# An antibody Fv against a YlxR family protein

The target was a YlxR family protein from a Clostridiaceae bacterium.

Target sequence: MCVACKTRKDKSELLRVVLMPDGRTEIDPSGKMPGRGAYVCKDDKCIAQALKANQLQRGLKTQVDADTMDRLKSIEITEEQR

Starting Fv: VH: EVQLEQSGAELMKPGASVKISCKATGYTTRLQYFEWIKQRPGHSLEWIGEIVINVGLIYYNEKVKGKVTFTADASSNTAYMQLSSLTSEDSAVYYCARYVLSGEYWGQGTTLTVSS VL: DIELTQSPATLSVTPGDSVSLSCRASQSVGSNLHWYQQKSHESPRLLIKYATKLVSGIPSRFSGSGSGTDFTLSINSVETEDFGVYFCQQSYGTTYTFGGGTKLDIK

In silico complex, binder last:
């Protein structure tokens, strides 16, 4: 389920952000990285909403790394643009 | 490197409206966040709100609803803030700011003076 | 809204002194607390993001600590270019807020 729009979608339509066992957060394109995951639609509006009001942090129950936040602001969403 | 260029100082009468611009140049992200901040002389910074210009998401500080309107021109990477029904309480420096990758960038500020 | 209370309001120091500036939030903001410096007639400059992370290009004499409601900005061996006003800002809520500021004066 996307943390922003609350819509359930196939995991291929979702971007996963993961809290890894070592405490770092990371964007997980494989869906297979170990740790707690939070999901957001591969959609600019959902990503922009999720970065506001700590929606990812609530889903992960932790602070998202600043570098991860910055990368989400610039991520390419190729499936929806083709 | 990102640079934010704001429109020039404004001298206005009470009851008027004014529009302040903030143009981003240089490298930009696809999601373009513009923050608007007010600072009255001798006072702290006050967050007015945020616009994400590519997707049209707008967030206002509840205290400024009805006073402020955000618009944008995504093709020119320009955000606008309109202030209506001006009073002396609106006299301040207004900043735009952006958060990008390894830091944040601030415009030079736009001084608004509202006087009779 | 989440109130941020900064103390002291003014701090006078001699270059070389080490200082700590306090910011207290009215409710927990986790680590969503950021520190800015503003010099006279300039735009604010981000020093510390997410409570503890030093921004690239900021001198290592600056550091941040804390989480939840109590936060500290520390300046080890203050230099003359450090005087100005320091603000904390939270990004936990939908409405961002700033503290009232701490003015750092050279004695």

All structures and binding outcomes here are predictions from modelled interfaces, not measurements.

## L:N32->T

The first mutant changed N32 in CDR-L1, which hydrogen-bonded to the target's Q63. (H: and L: mark the binder's heavy and light chains, target residues have no prefix, and numbering is sequential along each chain.) The swap had no appreciable effect on predicted binding. Threonine only grazed Q63, and L:Y96 lost its hydrogen bond to K52, so neither bond seemed essential. The starting design remained the current lead.

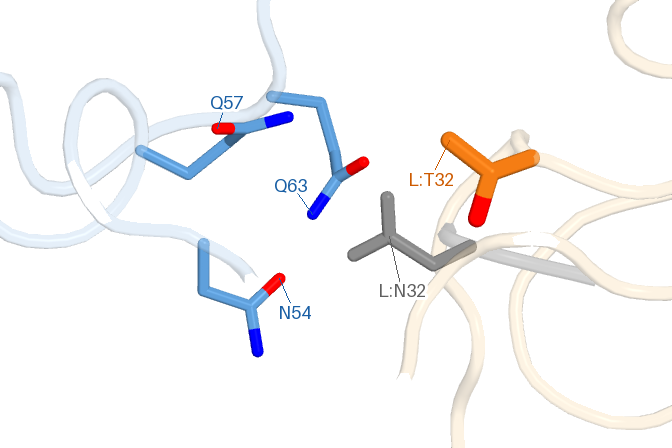
L:N32->T beside N54, Q57 and Q63, with the old side chain in gray, the new one in orange and target residues in blue. Dashes in these pictures mark polar contacts in a single prediction; a bond that most other predictions lack is treated as absent in the text.

## H:Y33->H/H:Y59->R/L:Y50->H

H:Y33 in CDR-H1 lay against A48 and K73 and hydrogen-bonded to the A48 backbone. H:Y59 in CDR-H2 rested on K52, and L:Y50 in CDR-L2 on A66. The mutant replacing all three was predicted to lose affinity and was dropped. It could not be placed reliably on the target. Giving up three broad rings may have cost too much contact surface, but no single swap could be blamed.

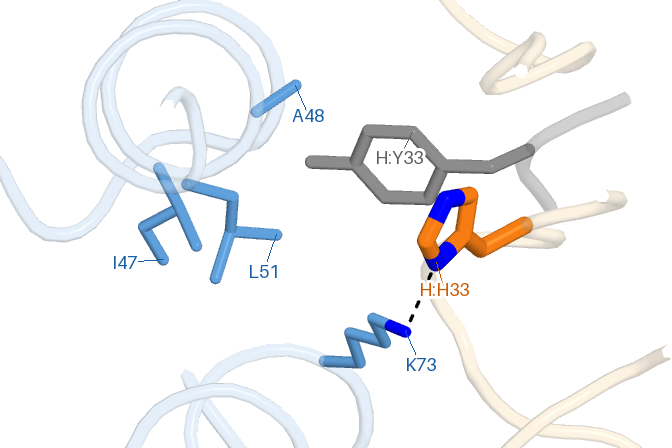
H:Y33->H with target residues I47, A48, L51 and K73.

## L:Y92->Q

In CDR-L3, L:Y92 touched the target's loop residue N54 and hydrogen-bonded to it through its own backbone. With glutamine here, predicted affinity was neither raised nor lowered, and the lead stood. The ring contact disappeared but the backbone bond survived, which may explain the tolerance. Nearby, H:E50 moved against K52 while L:Y96 lost its hydrogen bond to that lysine.

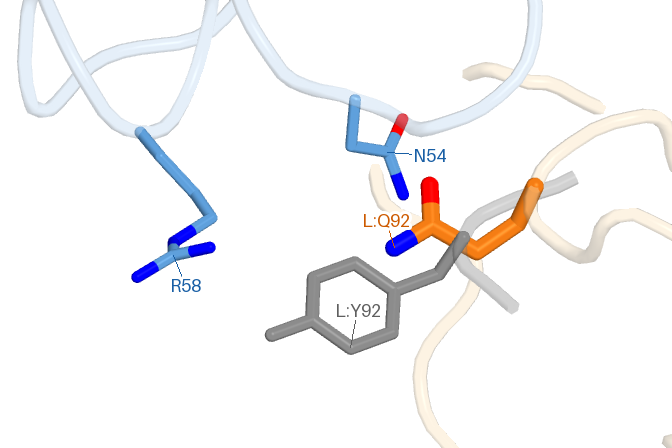
L:Y92->Q with target residues N54 and R58.

## L:N32->Y

This swap put a large aromatic residue in place of the asparagine bonded to Q63. The model suggested that the mutant would bind much as before, and it was not adopted. Tyrosine lay against Q57 and hydrogen-bonded to it and to the V64 backbone. L:S31 picked up a bond to Q63, while H:L31 lost touch with A48. A richer set of local contacts thus brought no evident benefit.

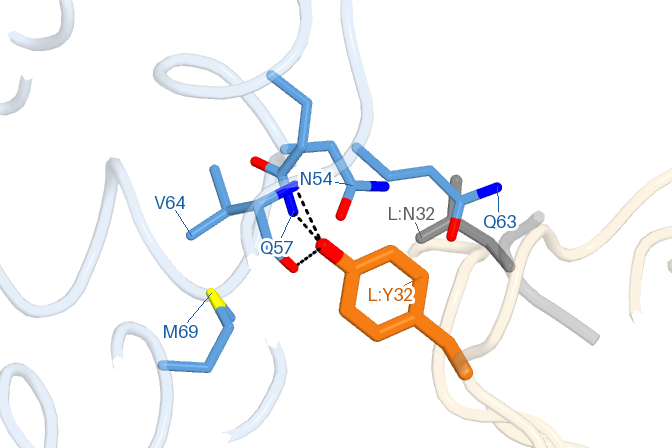
L:N32->Y with target residues N54, Q57, Q63, V64 and M69.

## L:Y50->S

L:Y50, whose ring covered A66 on a target helix, was cut back to serine. Predicted binding was essentially unaffected, and the lead stayed the same. Serine scarcely reached A66 and D67. The L:N32 bond to Q63, the L:Y96 bond to K52 and the L:Y92 ring contact with N54 were lost, while H:E50 closed on K52. The L:Y50 ring was apparently dispensable in the starting design.

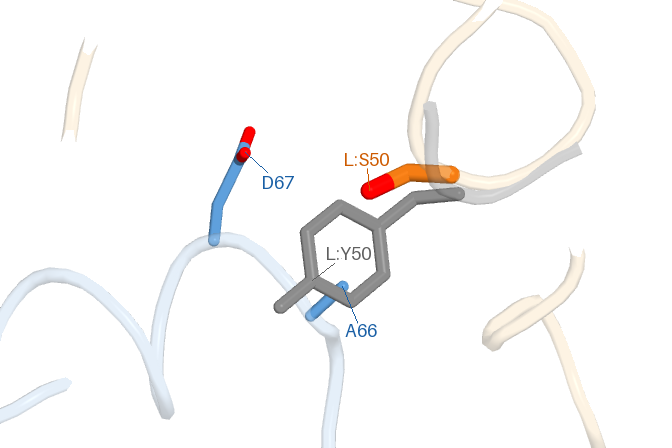
L:Y50->S near A66 and D67, with the old binder laid onto the new pose.

## H:L31->R

H:L31 in CDR-H1 sat against D44, I47 and A48 and shared a main-chain hydrogen bond with K73. The arginine mutant gained predicted affinity and became the current lead.

Arginine touched D44, I47 and I75, formed a salt bridge with D44, and hydrogen-bonded to the backbone of L72, K73 and I75. The likely advantage was that its aliphatic stem preserved a nonpolar contact while its charged tip met an acid and the carbonyls at the end of a helix, which leucine's side chain cannot bond to. Elsewhere L:Y50 gained contact with M69, and L:Y92 and L:T94 lost their backbone bonds to N54 and K52.

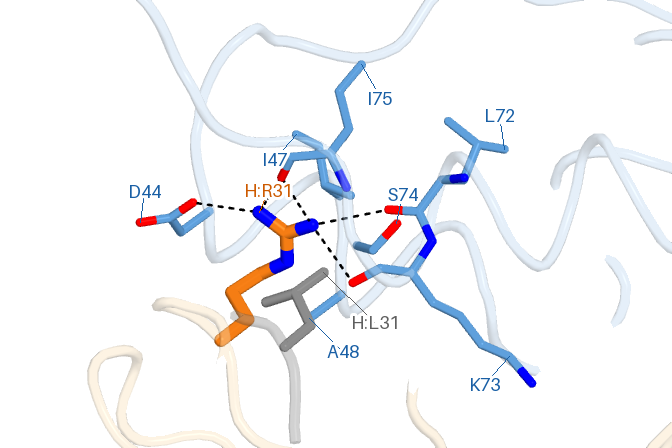
H:L31->R with target residues D44, I47, A48, L72, K73, S74 and I75.

## H:Y59->R/L:K53->G/L:Y96->V

In the new lead, H:Y59 leaned on K52, L:Y96 in CDR-L3 hydrogen-bonded to it, and L:K53 in CDR-L2 formed a salt bridge with D67. Replacing the three lowered predicted affinity sharply, and the mutant was discarded. No dependable model of the complex emerged. Losing a salt bridge, removing rings around K52 and bringing a positive charge near that lysine could each have contributed.

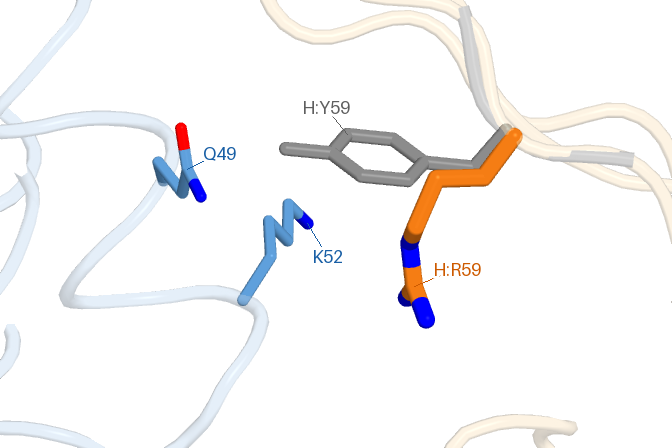
H:Y59->R with target residues Q49 and K52.

## H:R31->I/H:V55->E/L:K49->W

These swaps replaced the arginine bridging to D44, a CDR-H2 valine lying against D44 and K45, and a framework lysine paired with D70. The mutant was expected to bind far less avidly and was set aside. Its position on the target was uncertain. Neither isoleucine nor tryptophan could keep the old salt bridges, and glutamate may have been repelled by D44, but these effects could not be separated.

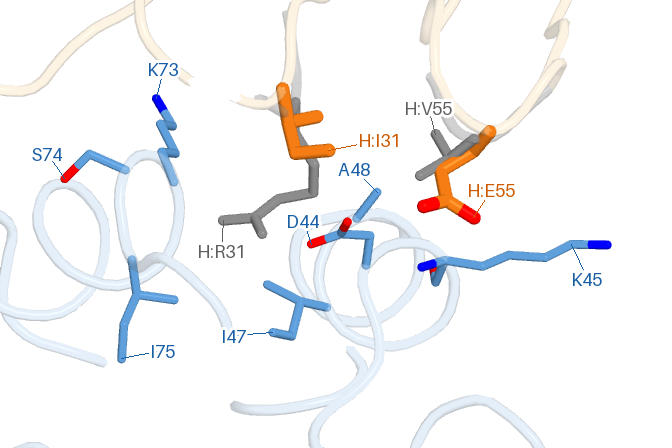
H:R31->I/H:V55->E near D44, K45, I47 and K73, with the mutant laid onto the earlier design's pose.

## L:Y50->K

L:Y50 now covered both A66 and M69. Swapping it for lysine greatly weakened predicted binding, so tyrosine stayed. The mutant yielded no trustworthy bound structure. Since serine had been tolerated, albeit in the starting design, the added charge was a likelier cause than the missing ring. Lysine would have faced a nonpolar patch from between L:K49 and L:K53, which already served the nearby acids.

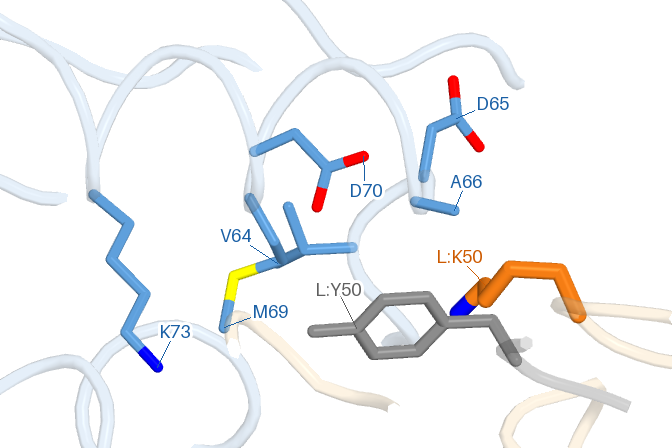
L:Y50->K with target residues D65, A66, M69, D70 and K73.

## H:T29->I/H:L57->N/H:Y59->R

H:T29 in CDR-H1 only brushed S74 and E76. In CDR-H2, H:L57 spanned K45, A48 and Q49, and H:Y59 flanked K52. The triple mutant was predicted to lose much of its affinity and was rejected. Its binding mode could not be established. A shorter, polar asparagine may have covered the helix less well than leucine. H:Y59->R had also appeared in two earlier weakened mutants, making it suspect, though it was never tested alone.

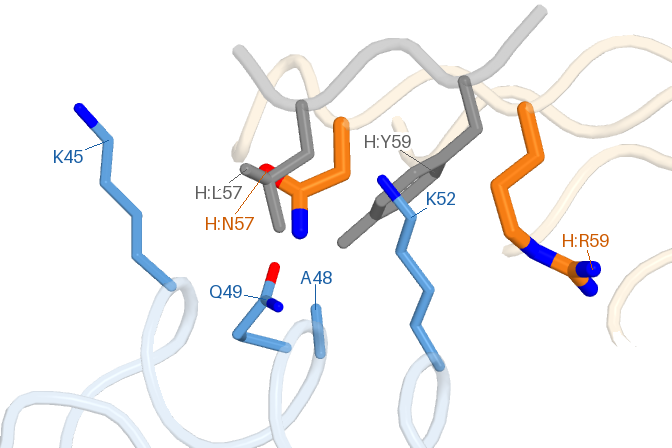
H:L57->N/H:Y59->R with target residues K45, A48, Q49 and K52.

## L:N32->E

Here an acid replaced the asparagine bonded to Q63. Relative to the current lead, computed affinity was about level, and the swap was not kept. Glutamate hydrogen-bonded to Q57 instead, and L:T94 slipped away from A53. Trading one glutamine partner for another appeared to be an even exchange.

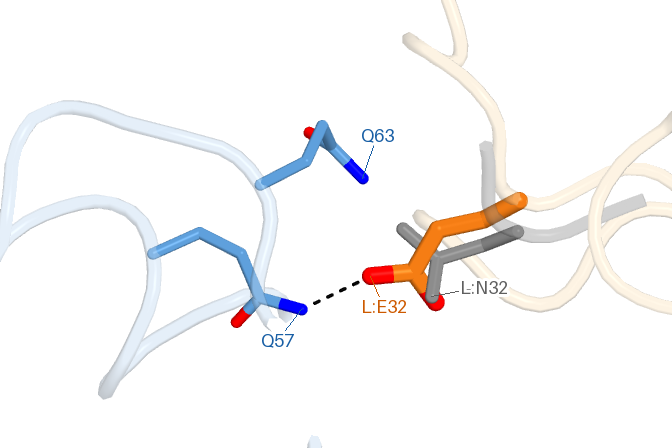
L:N32->E with target residues Q57 and Q63.

## H:T29->V/H:V52->I/L:S31->K

H:T29 skimmed S74 and E76, H:V52 in CDR-H2 contacted A48, and L:S31 in CDR-L1 bonded to Q63 through its backbone. With all three swapped, the binder was expected to hold the target about as well as before, leaving the lead in place. Each new residue only lightly touched the old partners. H:Y99 gained a hydrogen bond to D70 and L:T94 a backbone bond to K52, while H:Y33 lost its close fit with A48 and L51. Gains and losses may have cancelled.

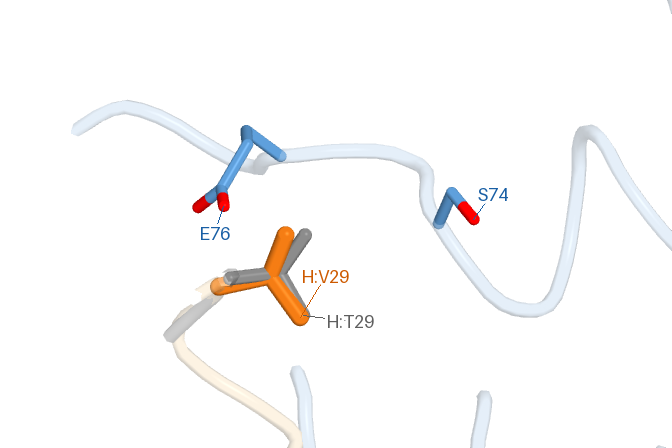
H:T29->V with target residues S74 and E76.

## L:Y50->R

The tyrosine over A66 and M69 was next exchanged for arginine. This weakened predicted binding and was not carried forward. Arginine kept the contact with A66, lost M69, and formed no salt bridge despite the acids nearby. As with lysine, the position seemed ill suited to a long, positively charged side chain.

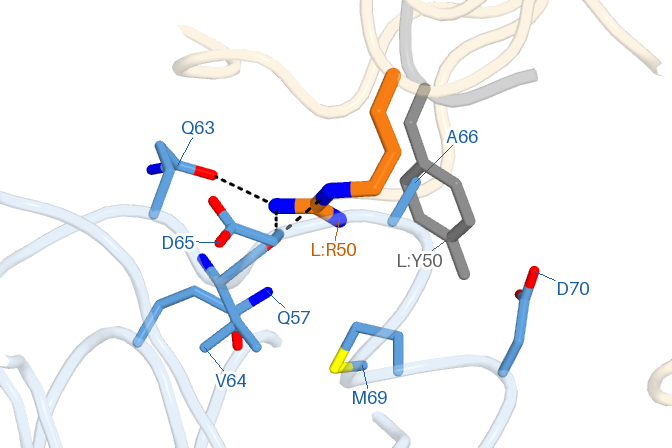
L:Y50->R with target residues D65, A66, M69 and D70.

## L:Y92->W/L:G93->S/L:T94->V

Along CDR-L3, L:Y92 touched N54, L:G93 made no consistent contact, and L:T94 touched A53. The mutant changing all three gained predicted affinity and took over as the current lead.

Tryptophan spread across N54, Q57 and R58, and its backbone bonded to N54. Serine lay lightly against K52 and N54, while valine contacted K52 and A53 and made a backbone bond to K52. H:W47 and H:E50 also closed around that lysine, and L:N32 switched from Q63 to N54, though H:Y33 lost L51. A broader ring and a more nonpolar surround for the lysine's stem plausibly helped, but the credit belonged to the three swaps together.

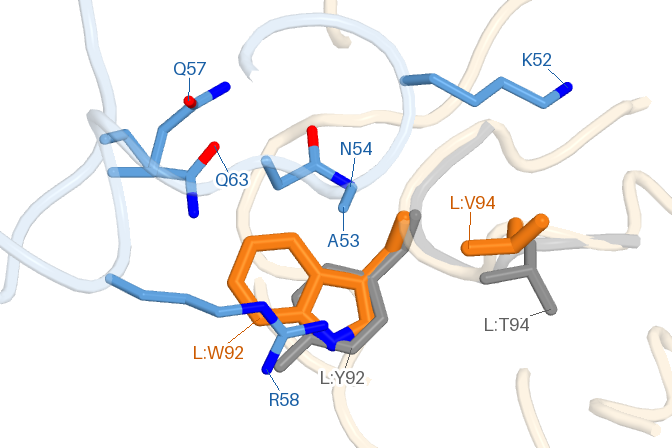
L:Y92->W/L:T94->V with target residues K52, A53, N54, Q57, R58 and Q63.

## L:Y96->I

L:Y96 both lay against K52 and hydrogen-bonded to it. With isoleucine, predicted affinity neither rose nor fell appreciably, and tyrosine was retained. Isoleucine could not make the bond and hardly reached K52. The lysine's other partners, including its salt bridge with H:E50, probably sufficed.

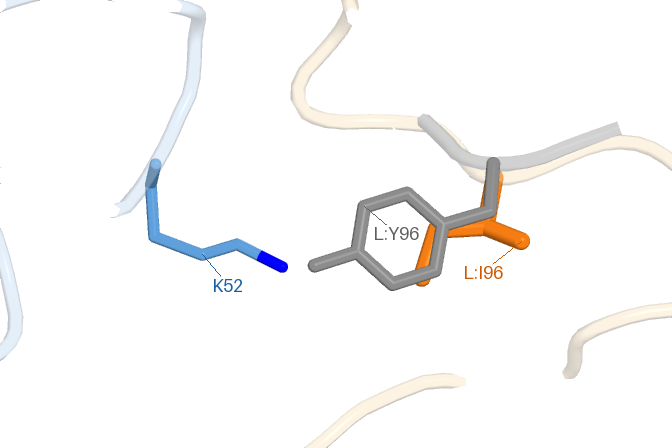
L:Y96->I with target residue K52.

## L:N32->S

L:N32, now bonded to N54, was shortened to serine. The mutant was modelled to bind about as avidly as the current lead and did not replace it. Serine just reached Q57. H:Y33 gained contact with L51 and a bond to the K73 backbone, while H:T29 left S74, and H:W47 and H:E50 fitted less closely against K52. Once again, the partner of L:N32 seemed to matter little.

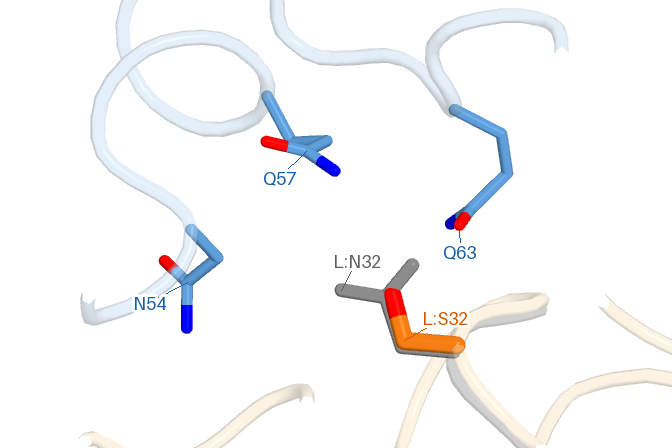
L:N32->S with target residues N54, Q57 and Q63.

## H:R31->E

This swap reversed the charge of the arginine that touched I47, paired with D44 and bonded to the backbone of L72, K73 and I75. It severely weakened predicted binding, and arginine stayed. No credible bound arrangement was found. Glutamate would be repelled by D44 and cannot donate hydrogen bonds to carbonyls, supporting the inference that this site favors a positive donor.

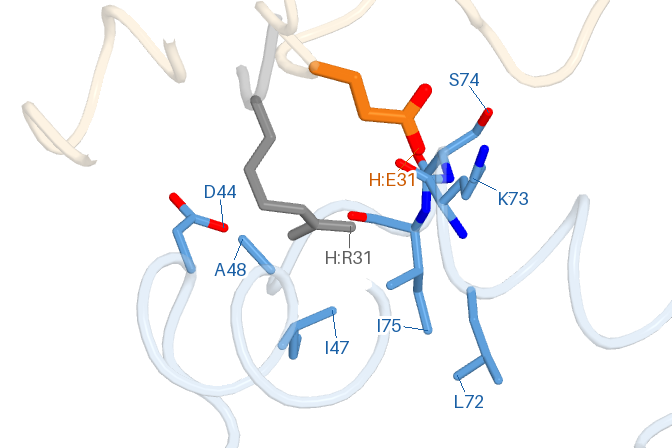
H:R31->E near D44, I47, L72, K73 and I75, with the mutant laid onto the earlier design's pose.

## L:G30->L

L:G30 in CDR-L1 made only glancing contact with Q63 on a target loop. The leucine mutant showed a large gain in predicted affinity and became the current lead. Leucine settled against Q63, and L:N32 returned its hydrogen bond from N54 to Q63, while H:T29 and H:L101 lost contact with S74 and D70. Leucine may have filled an empty space and steadied the CDR, although the contacts alone did not explain the size of the gain.

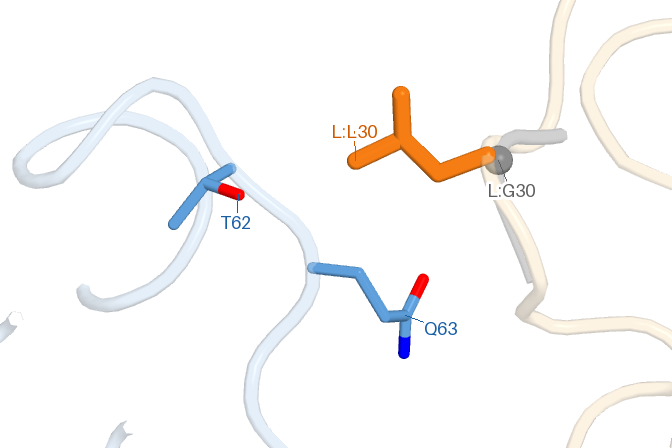
L:G30->L with target residues T62 and Q63.

## The final design

The best design carried H:L31->R/L:G30->L/L:Y92->W/L:G93->S/L:T94->V. It was predicted to bind far better than the starting Fv, through a confidently modelled interface.

Final Fv: VH: EVQLEQSGAELMKPGASVKISCKATGYTTRRQYFEWIKQRPGHSLEWIGEIVINVGLIYYNEKVKGKVTFTADASSNTAYMQLSSLTSEDSAVYYCARYVLSGEYWGQGTTLTVSS VL: DIELTQSPATLSVTPGDSVSLSCRASQSVLSNLHWYQQKSHESPRLLIKYATKLVSGIPSRFSGSGSGTDFTLSINSVETEDFGVYFCQQSWSVTYTFGGGTKLDIK

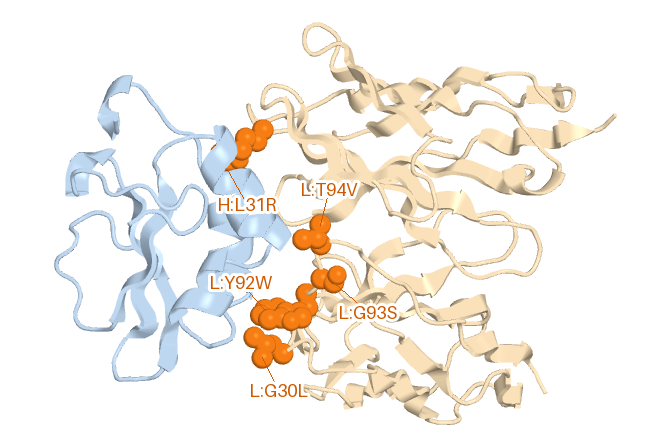
The whole final complex, with the target in pale blue, the binder in pale orange and side chains that differ from the start as orange spheres.

## What the target wants from a binder

The predictions favored arginine at H:31, reaching D44 and the backbone of L72, K73 and I75, and leucine at L:30 against Q63. These were the gains traced to single swaps. They also favored the CDR-L3 set of L:W92, L:S93 and L:V94, with a broad ring over N54, Q57 and R58 and a nonpolar branch beside K52 and A53.

The rest of the modelled interface paired charges and covered helix surfaces. H:E50 met K52, flanked by H:W47 and H:Y59, while H:R30, L:K49 and L:K53 met D44, D70 and D67. H:V55 and H:L57 covered the helix around K45, and H:Y33 and H:Y99 lay against K73. None of these residues was tested singly. L:32 accepted small, aromatic and acidic side chains, and L:96 accepted isoleucine, all without predicted gain.

The predictions argued against an acid at H:31 and against lysine or arginine at L:50, where tyrosine or, in the starting design, serine was acceptable. Less directly, they disfavored arginine at H:59 and combinations that removed salt bridges or several aromatic contacts at once.